Q: The target is a TetR family transcriptional regulator from Microbacteriaceae, or possibly one domain of it: METGRAPQQQRGRERRQALLEGASRVFDRVGFAQASLSDIARESHATMGSLYFYFPSKEQLALAIITEQNARTFGSLEQAGRGHDTVQTLLHGSKAIADQLLTDAVVRAGIRLSMEQGTLSVPTNGFYADWIGGITDLVELAAERGILRRDFEPAQLSRMIVATFTGTHVVSNVLTGRADVYAALHVMWGVVLRGLVEPDRVDLYLAESVELFASEPPERS

The starting binder is a nanobody, numbered sequentially along its chain: QVQLQESGGGLVQAGGSLRLSCAASGRTYILTNLGWFRQAPGKEREFVATVRKSTGETVYADFVKGRFTLSRDNAKNMVYLQMNSLKPEDTAVYYCGAARFGGNPRLSESYDYWGQGTQVTVSS

A model of the two together, with the target as the first chain:
């Protein structure tokens, strides 16, 4: 915590955040290439001067959004780990991140921007490496606890989990605007869990997946 | 949630070497960087080196000038700081820090978790 921080510094952080969130709404709608800084300033109720003060370029703004999106989605994974085992953390984390995709323009924009490879001069592949690394840590911890089958290399399994989750929510978005994302994730987990966990634990986690994805997802906003 | 444990500090003559270790445990899946900072008496905590957990990419402070090497154990959340050609001005408490996603990994405020520190003393 920052005792003695001036109100001006707090207002600066709030203004930067508002710009980042407004930019996210624009990038989510039109992507990196079609977005203009003037549209972003208008969306954020800010001047061009104010925008340039915090973000010297459209590319710096896109990278800031991807960074904030990753902070939010890793934060959801961290919360999902509280009171849960490692496989439960994956299940609960996938639901929490799916909910963020429905309700948080920063998360949607960051993920869209990350998948627009070749449009940014700075490589964005490190963000996926971070996700695969984090999931690998979870997979290795689950293996140490005797939860997992021993058939797969942890890093390769983790890459498959990240790829399958990504594909699931992307296709759900294309087909239904993520209206069916819970049903899609439940099917995904039904297949993945059978290959991931010890056979005598599969029914336990499948039952949890049923319970976790039984309700309707939040409405898109 | 994340615990960090440093080891390897001690007293060494100028020109000597020490190897510091840092082990991260707990919910390490949220971490993106493990890094070393140092703090001499009366001074602010100073960046030494950091590694991105997923890629192995390392960044060093300018004063290191090739004298220190940061390495990691592969599938483990451990980092090592090999310190060679030590100078009296390297005397400090060395802290291991762990960062969640976001921020500049050269800045101490980007690190959410810290170890207790290990004393390095370099005699002239």
């Amino acid at each position: 915590m920052e005792t003695g921080r001036a109100p001006q510094q707090q207002r600066g952080r709030e203004r930067r955040q508002a710009l980042l969130e407004g930019a996210s709404r624009v990038f989510d709608r039109v992507g990196f290439a079609q977005a203009s800084l003037s549209d972003i300033a208008r969306e954020s109720h800010a001047t061009m001067g104010s925008l340039y003060f915090y973000f010297p370029s459209k590319e710096q703004l896109a990278l800031a959004i991807i960074t904030e999106q990753n902070a939010r989605t890793f934060g959801s994974l961290e919360q999902a780990g509280r009171g849960h085992d490692t496989v439960q953390t994956l299940l609960h984390g996938s639901k929490a991140i799916a909910d963020q995709l429905l309700t948080d323009a920063v998360v949607r924009a960051g993920i869209r921007l990350s998948m627009e490879q070749g449009t940014l001069s700075v490589p964005t592949n490190g963000f996926y490496a971070d996700w695969i690394g984090g999931i690998t840590d979870l997979v290795e911890l689950a293996a140490e606890r005797g939860i997992l089958r021993r058939d797969f290399e942890p890093a390769q399994l983790s890459r498959m989990i990240v790829a399958t989750f990504t594909g699931t929510h992307v296709v759900s978005n294309v087909l239904t605007g993520r209206a069916d994302v819970y049903a899609a994730l439940h099917v995904m987990w039904g297949v993945v869990l059978r290959g991931l966990v010890e056979p005598d634990r599969v029914d336990l986690y499948l039952a949890e997946s049923v319970e976790l994805f039984a309700s309707e997802p939040p409405e898109r906003s | 949630q994340v615990q960090l444990q440093e080891s390897g500090g001690g007293l060494v003559q100028a020109g000597g070497s020490l190897r510091l270790s840092c082990a991260a445990s707990g919910r390490t899946y949220i971490l993106t960087n493990l890094g070393w900072f140092r703090q001499a008496p009366g001074k602010e905590r100073e960046f030494v080196a950091t590694v991105r957990k997923s890629t192995g990419e390392t960044v060093y402070a300018d004063f290191v000038k090739g004298r220190f090497t940061l390495s990691r154990d592969n599938a483990k959340n451990m980092v090592y700081l090999q310190m060679n050609s030590l100078k009296p001005e390297d005397t400090a408490v060395y802290y291991c820090g762990a960062a969640r996603f976001g921020g500049n990994p050269r800045l101490s405020e980007s690190y959410d978790y810290w170890g207790q520190g290990t004393q390095v003393t370099v005699s002239s």

Where do they meet?

A: The site is mostly helical, spanning target T67 to T89 and G126 to L138. Nonpolar residues such as F74, L77 and L138 lie alongside the acidic E78, D130 and D137. All structures here are modeled, so every effect on binding is a prediction.

Q: The starting binder is our first reference, the design to beat. What does S54K+R100M+F101L do to it?

A: The set is computed to be strongly unfavorable. In the reference, CDR2's S54 hydrogen-bonds to target D130, while in CDR3, R100 forms a salt bridge with target E78 and F101 rests against target T67, N70, A71, F74, F127 and D130. Methionine cannot replace that charge, but the candidate has no reliable placement, so the cause is uncertain.

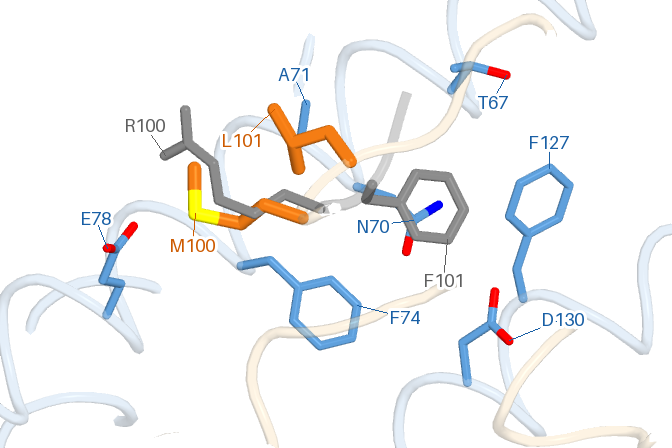
F101L and R100M are overlaid on the earlier pose near target F74, E78 and F127, with old side chains gray, new ones orange and target residues blue. Throughout, dashed lines are the polar contacts of just the one model drawn; the text counts only contacts that most of the models share.

Q: What about R52K+R100H+G103T?

A: This is also computed to be very unfavorable. R52 in CDR2 normally touches target G126 and pairs with target D130, while G103 in CDR3 only grazes target T67. Lysine has a shorter reach than arginine and histidine is mostly neutral, so two salt bridges may suffer, though no dependable pose emerges.

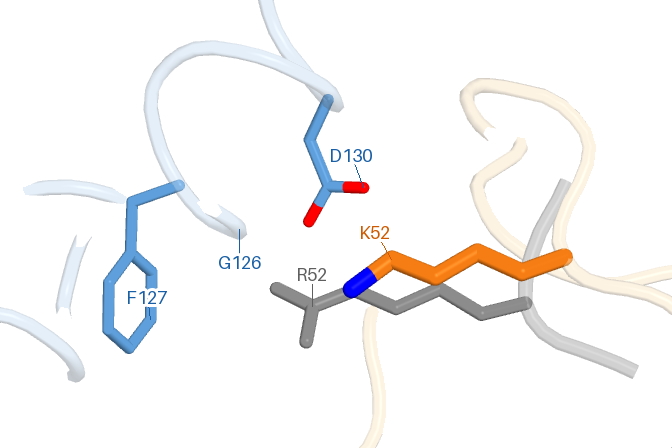
R52K is shown with target G126, F127 and D130.

Q: And Y29W+R52D+R100Y?

A: The computed effect is strongly unfavorable, again without a trustworthy pose. Y29 in CDR1 ordinarily nestles against target L77, T89, G134 and L138, where tryptophan might be too bulky. Aspartate at 52 would face the like-charged target D130, and tyrosine at 100 offers target E78 no countercharge.

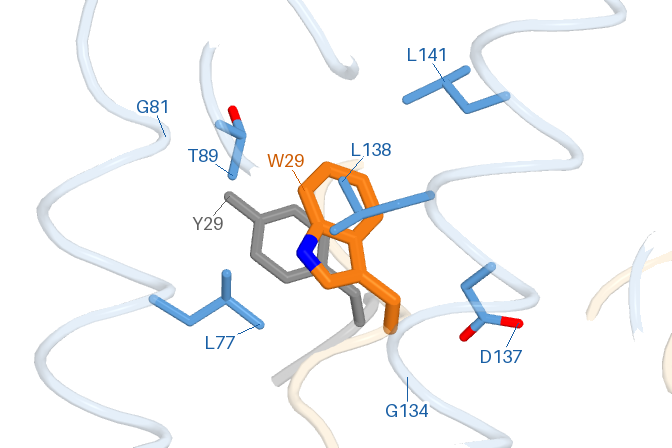
Y29W is laid onto the earlier pose among target L77, T89, G134 and L138.

Q: How does T28I+K53R+S110D fare?

A: It is computed to be favorable and becomes the reference. In CDR1, T28 only brushes target D137, whereas I28 packs against it, as Y29 now does too. R53 in CDR2 keeps the lysine's salt bridge to that aspartate. Position 110 in CDR3 makes no lasting contact either way, and Y113 loses its hydrogen bond to target E78. A closer fit around target D137 may explain the gain, but no mutation is isolated.

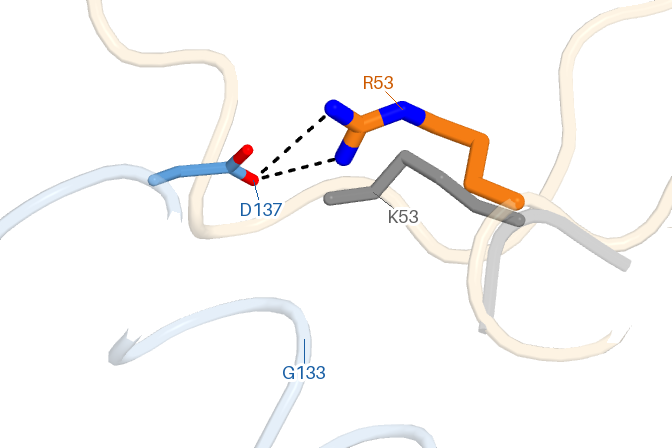
K53R is shown beside target G133 and D137.

Q: What follows from T32I+A99M?

A: This pair is computed to be favorable too, and is carried forward in the new reference. T32 in CDR1 has no steady partner, but I32 reaches target F74 and D130, plausibly covering the aromatic ring with nonpolar surface. Position 99 in CDR3 has no stable target contact before or after, so its share is unclear.

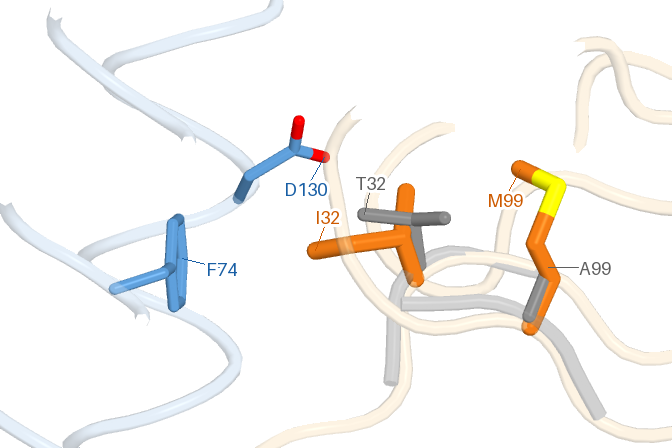
T32I and A99M appear with target F74 and D130.

Q: What happens with Y29I+Y113F?

A: That combination is computed to be highly unfavorable. Y113 in CDR3 now only skims target E78, whereas Y29 is well embedded. Branched isoleucine may be a poor substitute for its flat ring, although the candidate's placement is too uncertain to tell.

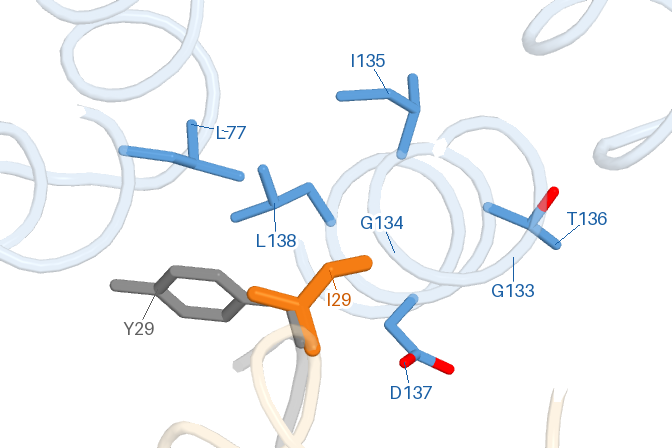
Y29I is overlaid on the earlier pose near target L77, G134, D137 and L138.

Q: And G26I+S54F?

A: The result is computed to be unfavorable. G26 in CDR1 grazes target L141, while I26 finds no steady contact. F54 trades serine's hydrogen bond and its contact with target A129 for packing on target D130, G133 and G134. Binder T55 gains target G126, but I28 leaves target D137, and R27 loses both a hydrogen bond to the target E78 backbone and its proximity to the like-charged target R82. The added bulk may unsettle the loops.

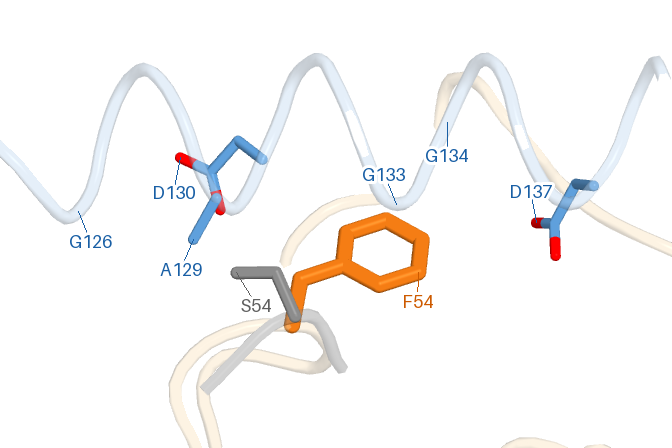
S54F is shown with target A129, D130, G133 and G134.

Q: What does R52S+R100W+Y113F give?

A: It is computed to be strongly unfavorable, and the nanobody adopts a different pose. Both arginine salt bridges disappear, S52 and F113 lack steady contacts, and W100 lands on target D137 and L141. Those charge pairs may help set the binder's orientation.

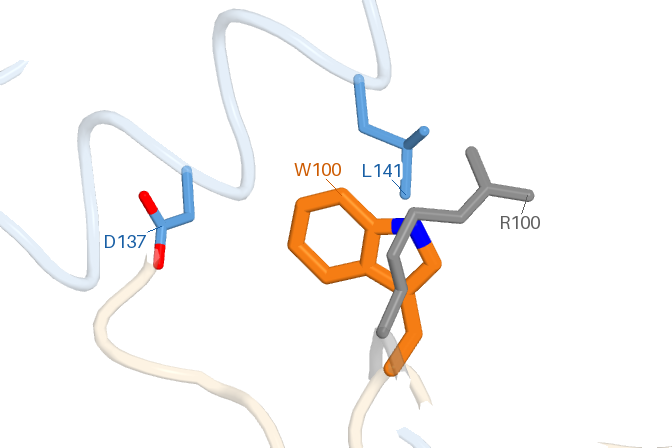
R100W is shown near target D137 and L141, with the old binder laid onto the new pose.

Q: What about Y29F+L107I?

A: These mutations are computed to be unfavorable. F29 retains target L77, T89, G134 and L138, but exchanges target D137 for E78. Position 107 in CDR3 has no lasting target contact in either form. Tyrosine's hydroxyl may help seat the ring, though L107I could also matter by altering its loop.

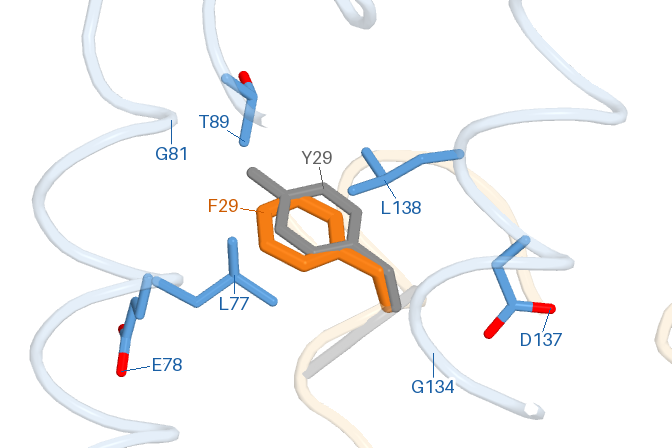
Y29F is shown among target L77, E78, T89, D137 and L138.

Q: How about I30M+F101W?

A: The computed outcome is very unfavorable. M30 in CDR1 lies against target E78 just as isoleucine does. W101 keeps all of phenylalanine's partners, adding target D130 and a hydrogen bond to the target T67 backbone. The contacts do not explain the loss.

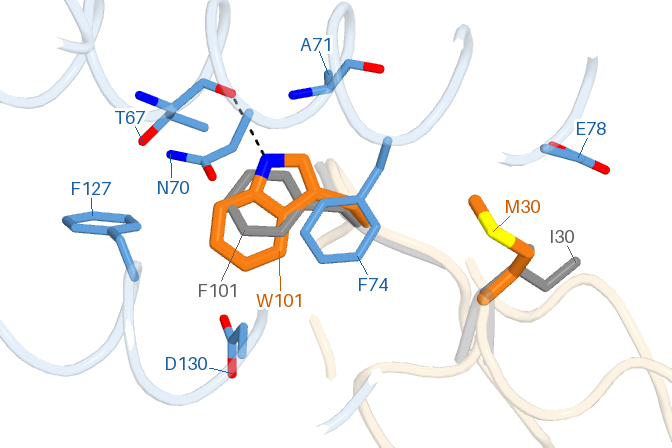
F101W and I30M appear with target T67, A71, F74, E78 and D130.

Q: And Y29R+I32V?

A: This candidate is computed to be strongly unfavorable and has no convincing pose. Arginine would bring a charge toward target L77 and L138, which the tyrosine ring covers, while valine shortens the side chain that reaches target F74. Either could weaken nonpolar packing.

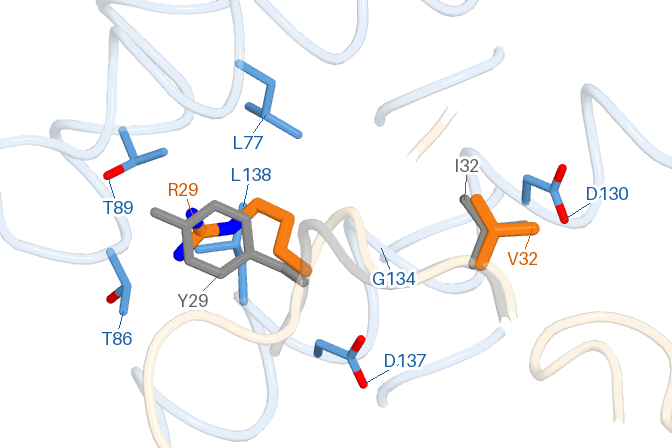
Y29R and I32V are overlaid on the earlier pose near target L77, D130 and L138.

Q: What comes of Y29F+R100G?

A: Together they are computed to be highly unfavorable. F29 again swaps target D137 for E78, and this time also loses target T89. Glycine erases the salt bridge from position 100, and binder R27 pairs with target E78 instead. Since Y29F+L107I costs less, losing R100 probably adds to the damage, despite the substitute bridge.

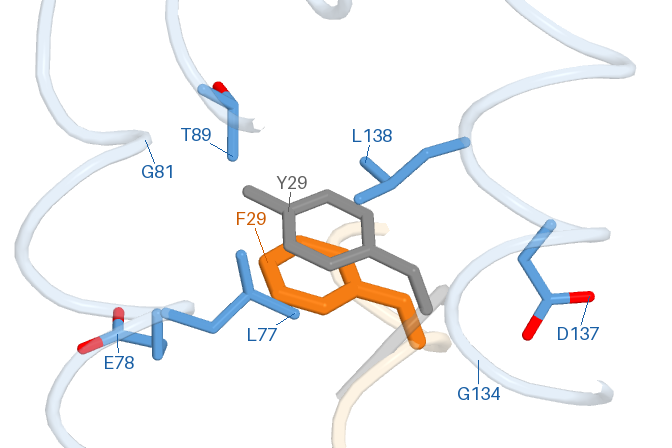
Y29F is drawn with target L77, E78, T89, G134 and L138.

Q: What is the effect of R27K+Y29R+R100N?

A: It is computed to be very unfavorable, with no credible placement. The reference's R27 in CDR1 hydrogen-bonds to the target E78 backbone and lies near the positive target R82. Lysine keeps that like charge, while the other mutations remove the ring at 29 and the charge at 100, which seem the likelier problems.

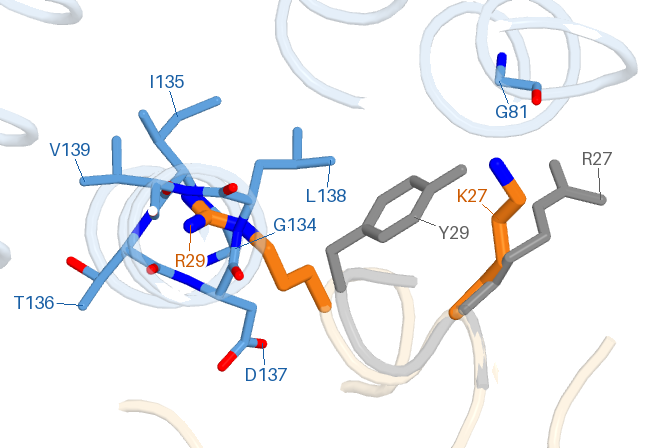
Y29R and R27K are laid onto the earlier pose near target G81, G134, D137 and L138.

Q: And R52S+Y113F, leaving R100 in place?

A: The pair is still computed to be strongly unfavorable, and no reliable pose is found. Short, neutral serine cannot form the salt bridge with target D130. That seems more important than Y113's glancing contact with target E78, but Y113F appears only in poor candidates and cannot be cleared.

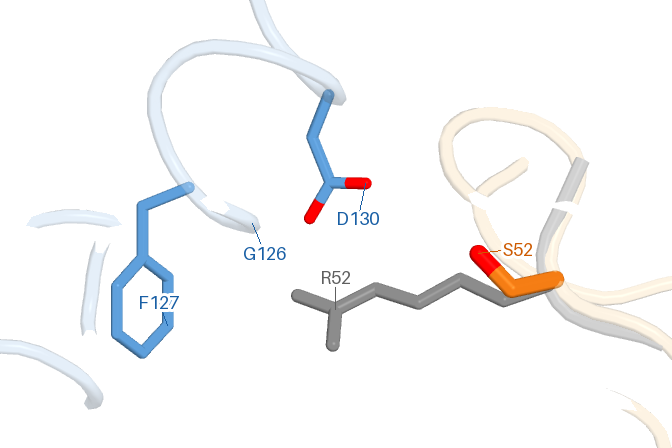
R52S is overlaid on the earlier pose beside target G126, F127 and D130.

Q: What does S54A+F101S do?

A: This change is computed to be favorable and becomes the reference. A54 keeps target A129 but gives up target D130, hydrogen bond included. S101 sheds phenylalanine's packing on target T67, N70 and F127, still touches target F74, and hydrogen-bonds to the target A71 backbone. Small residues may sit more comfortably against these helices, which would fit the poor results with lysine or phenylalanine at 54 and leucine or tryptophan at 101. Neither mutation is tested alone.

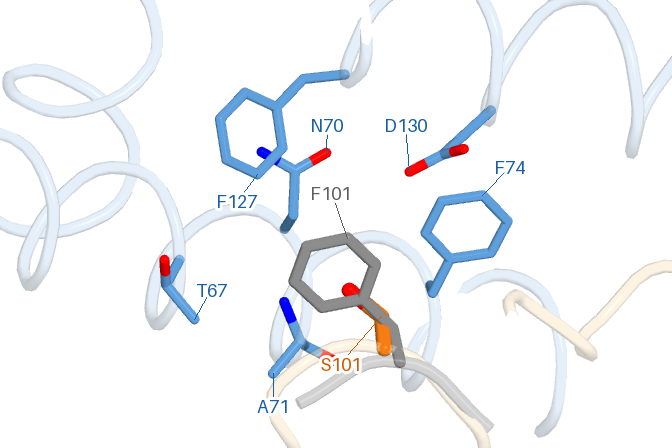
F101S is shown with target T67, N70, A71, F74 and F127.

Q: Which design is best overall?

A: The one carrying T28I+T32I+K53R+S54A+A99M+F101S+S110D. It is computed to be far more favorable than the start, with a confidently modeled interface.

Its sequence is: QVQLQESGGGLVQAGGSLRLSCAASGRIYILINLGWFRQAPGKEREFVATVRRATGETVYADFVKGRFTLSRDNAKNMVYLQMNSLKPEDTAVYYCGAMRSGGNPRLSEDYDYWGQGTQVTVSS

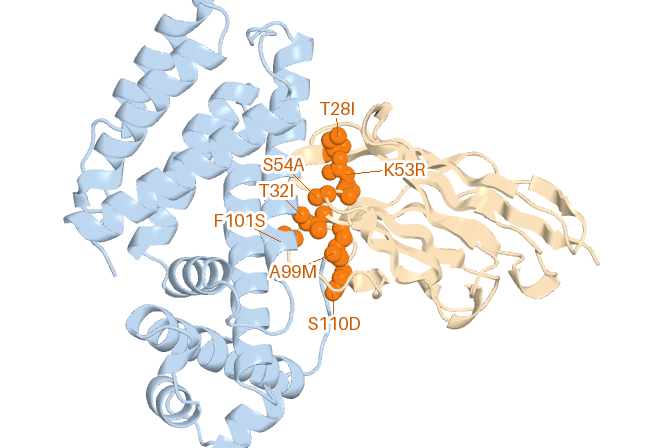
The whole final complex shows the target in pale blue and the binder in pale orange, with side chains that differ from the start as orange spheres.

Q: So what does this target want from a binder?

A: The predictions favor a positive partner for each of three target acids: binder R52 for D130, R53 for D137 and R100 for E78. They also favor tyrosine at binder position 29, against target L77, T89, G134 and L138, with isoleucines at 28, 30 and 32 packing on target D137, E78 and F74, respectively. Small side chains appear to suit binder positions 54 and 101, with alanine against target A129 and serine bonding to the target A71 backbone.

The predictions argue against replacing Y29, R52 or R100, even conservatively, and against bulk at 54 or enlarging the ring at 101. Extra contacts alone do not ensure better predicted binding. Because every candidate combines mutations, these preferences for individual positions remain inferences.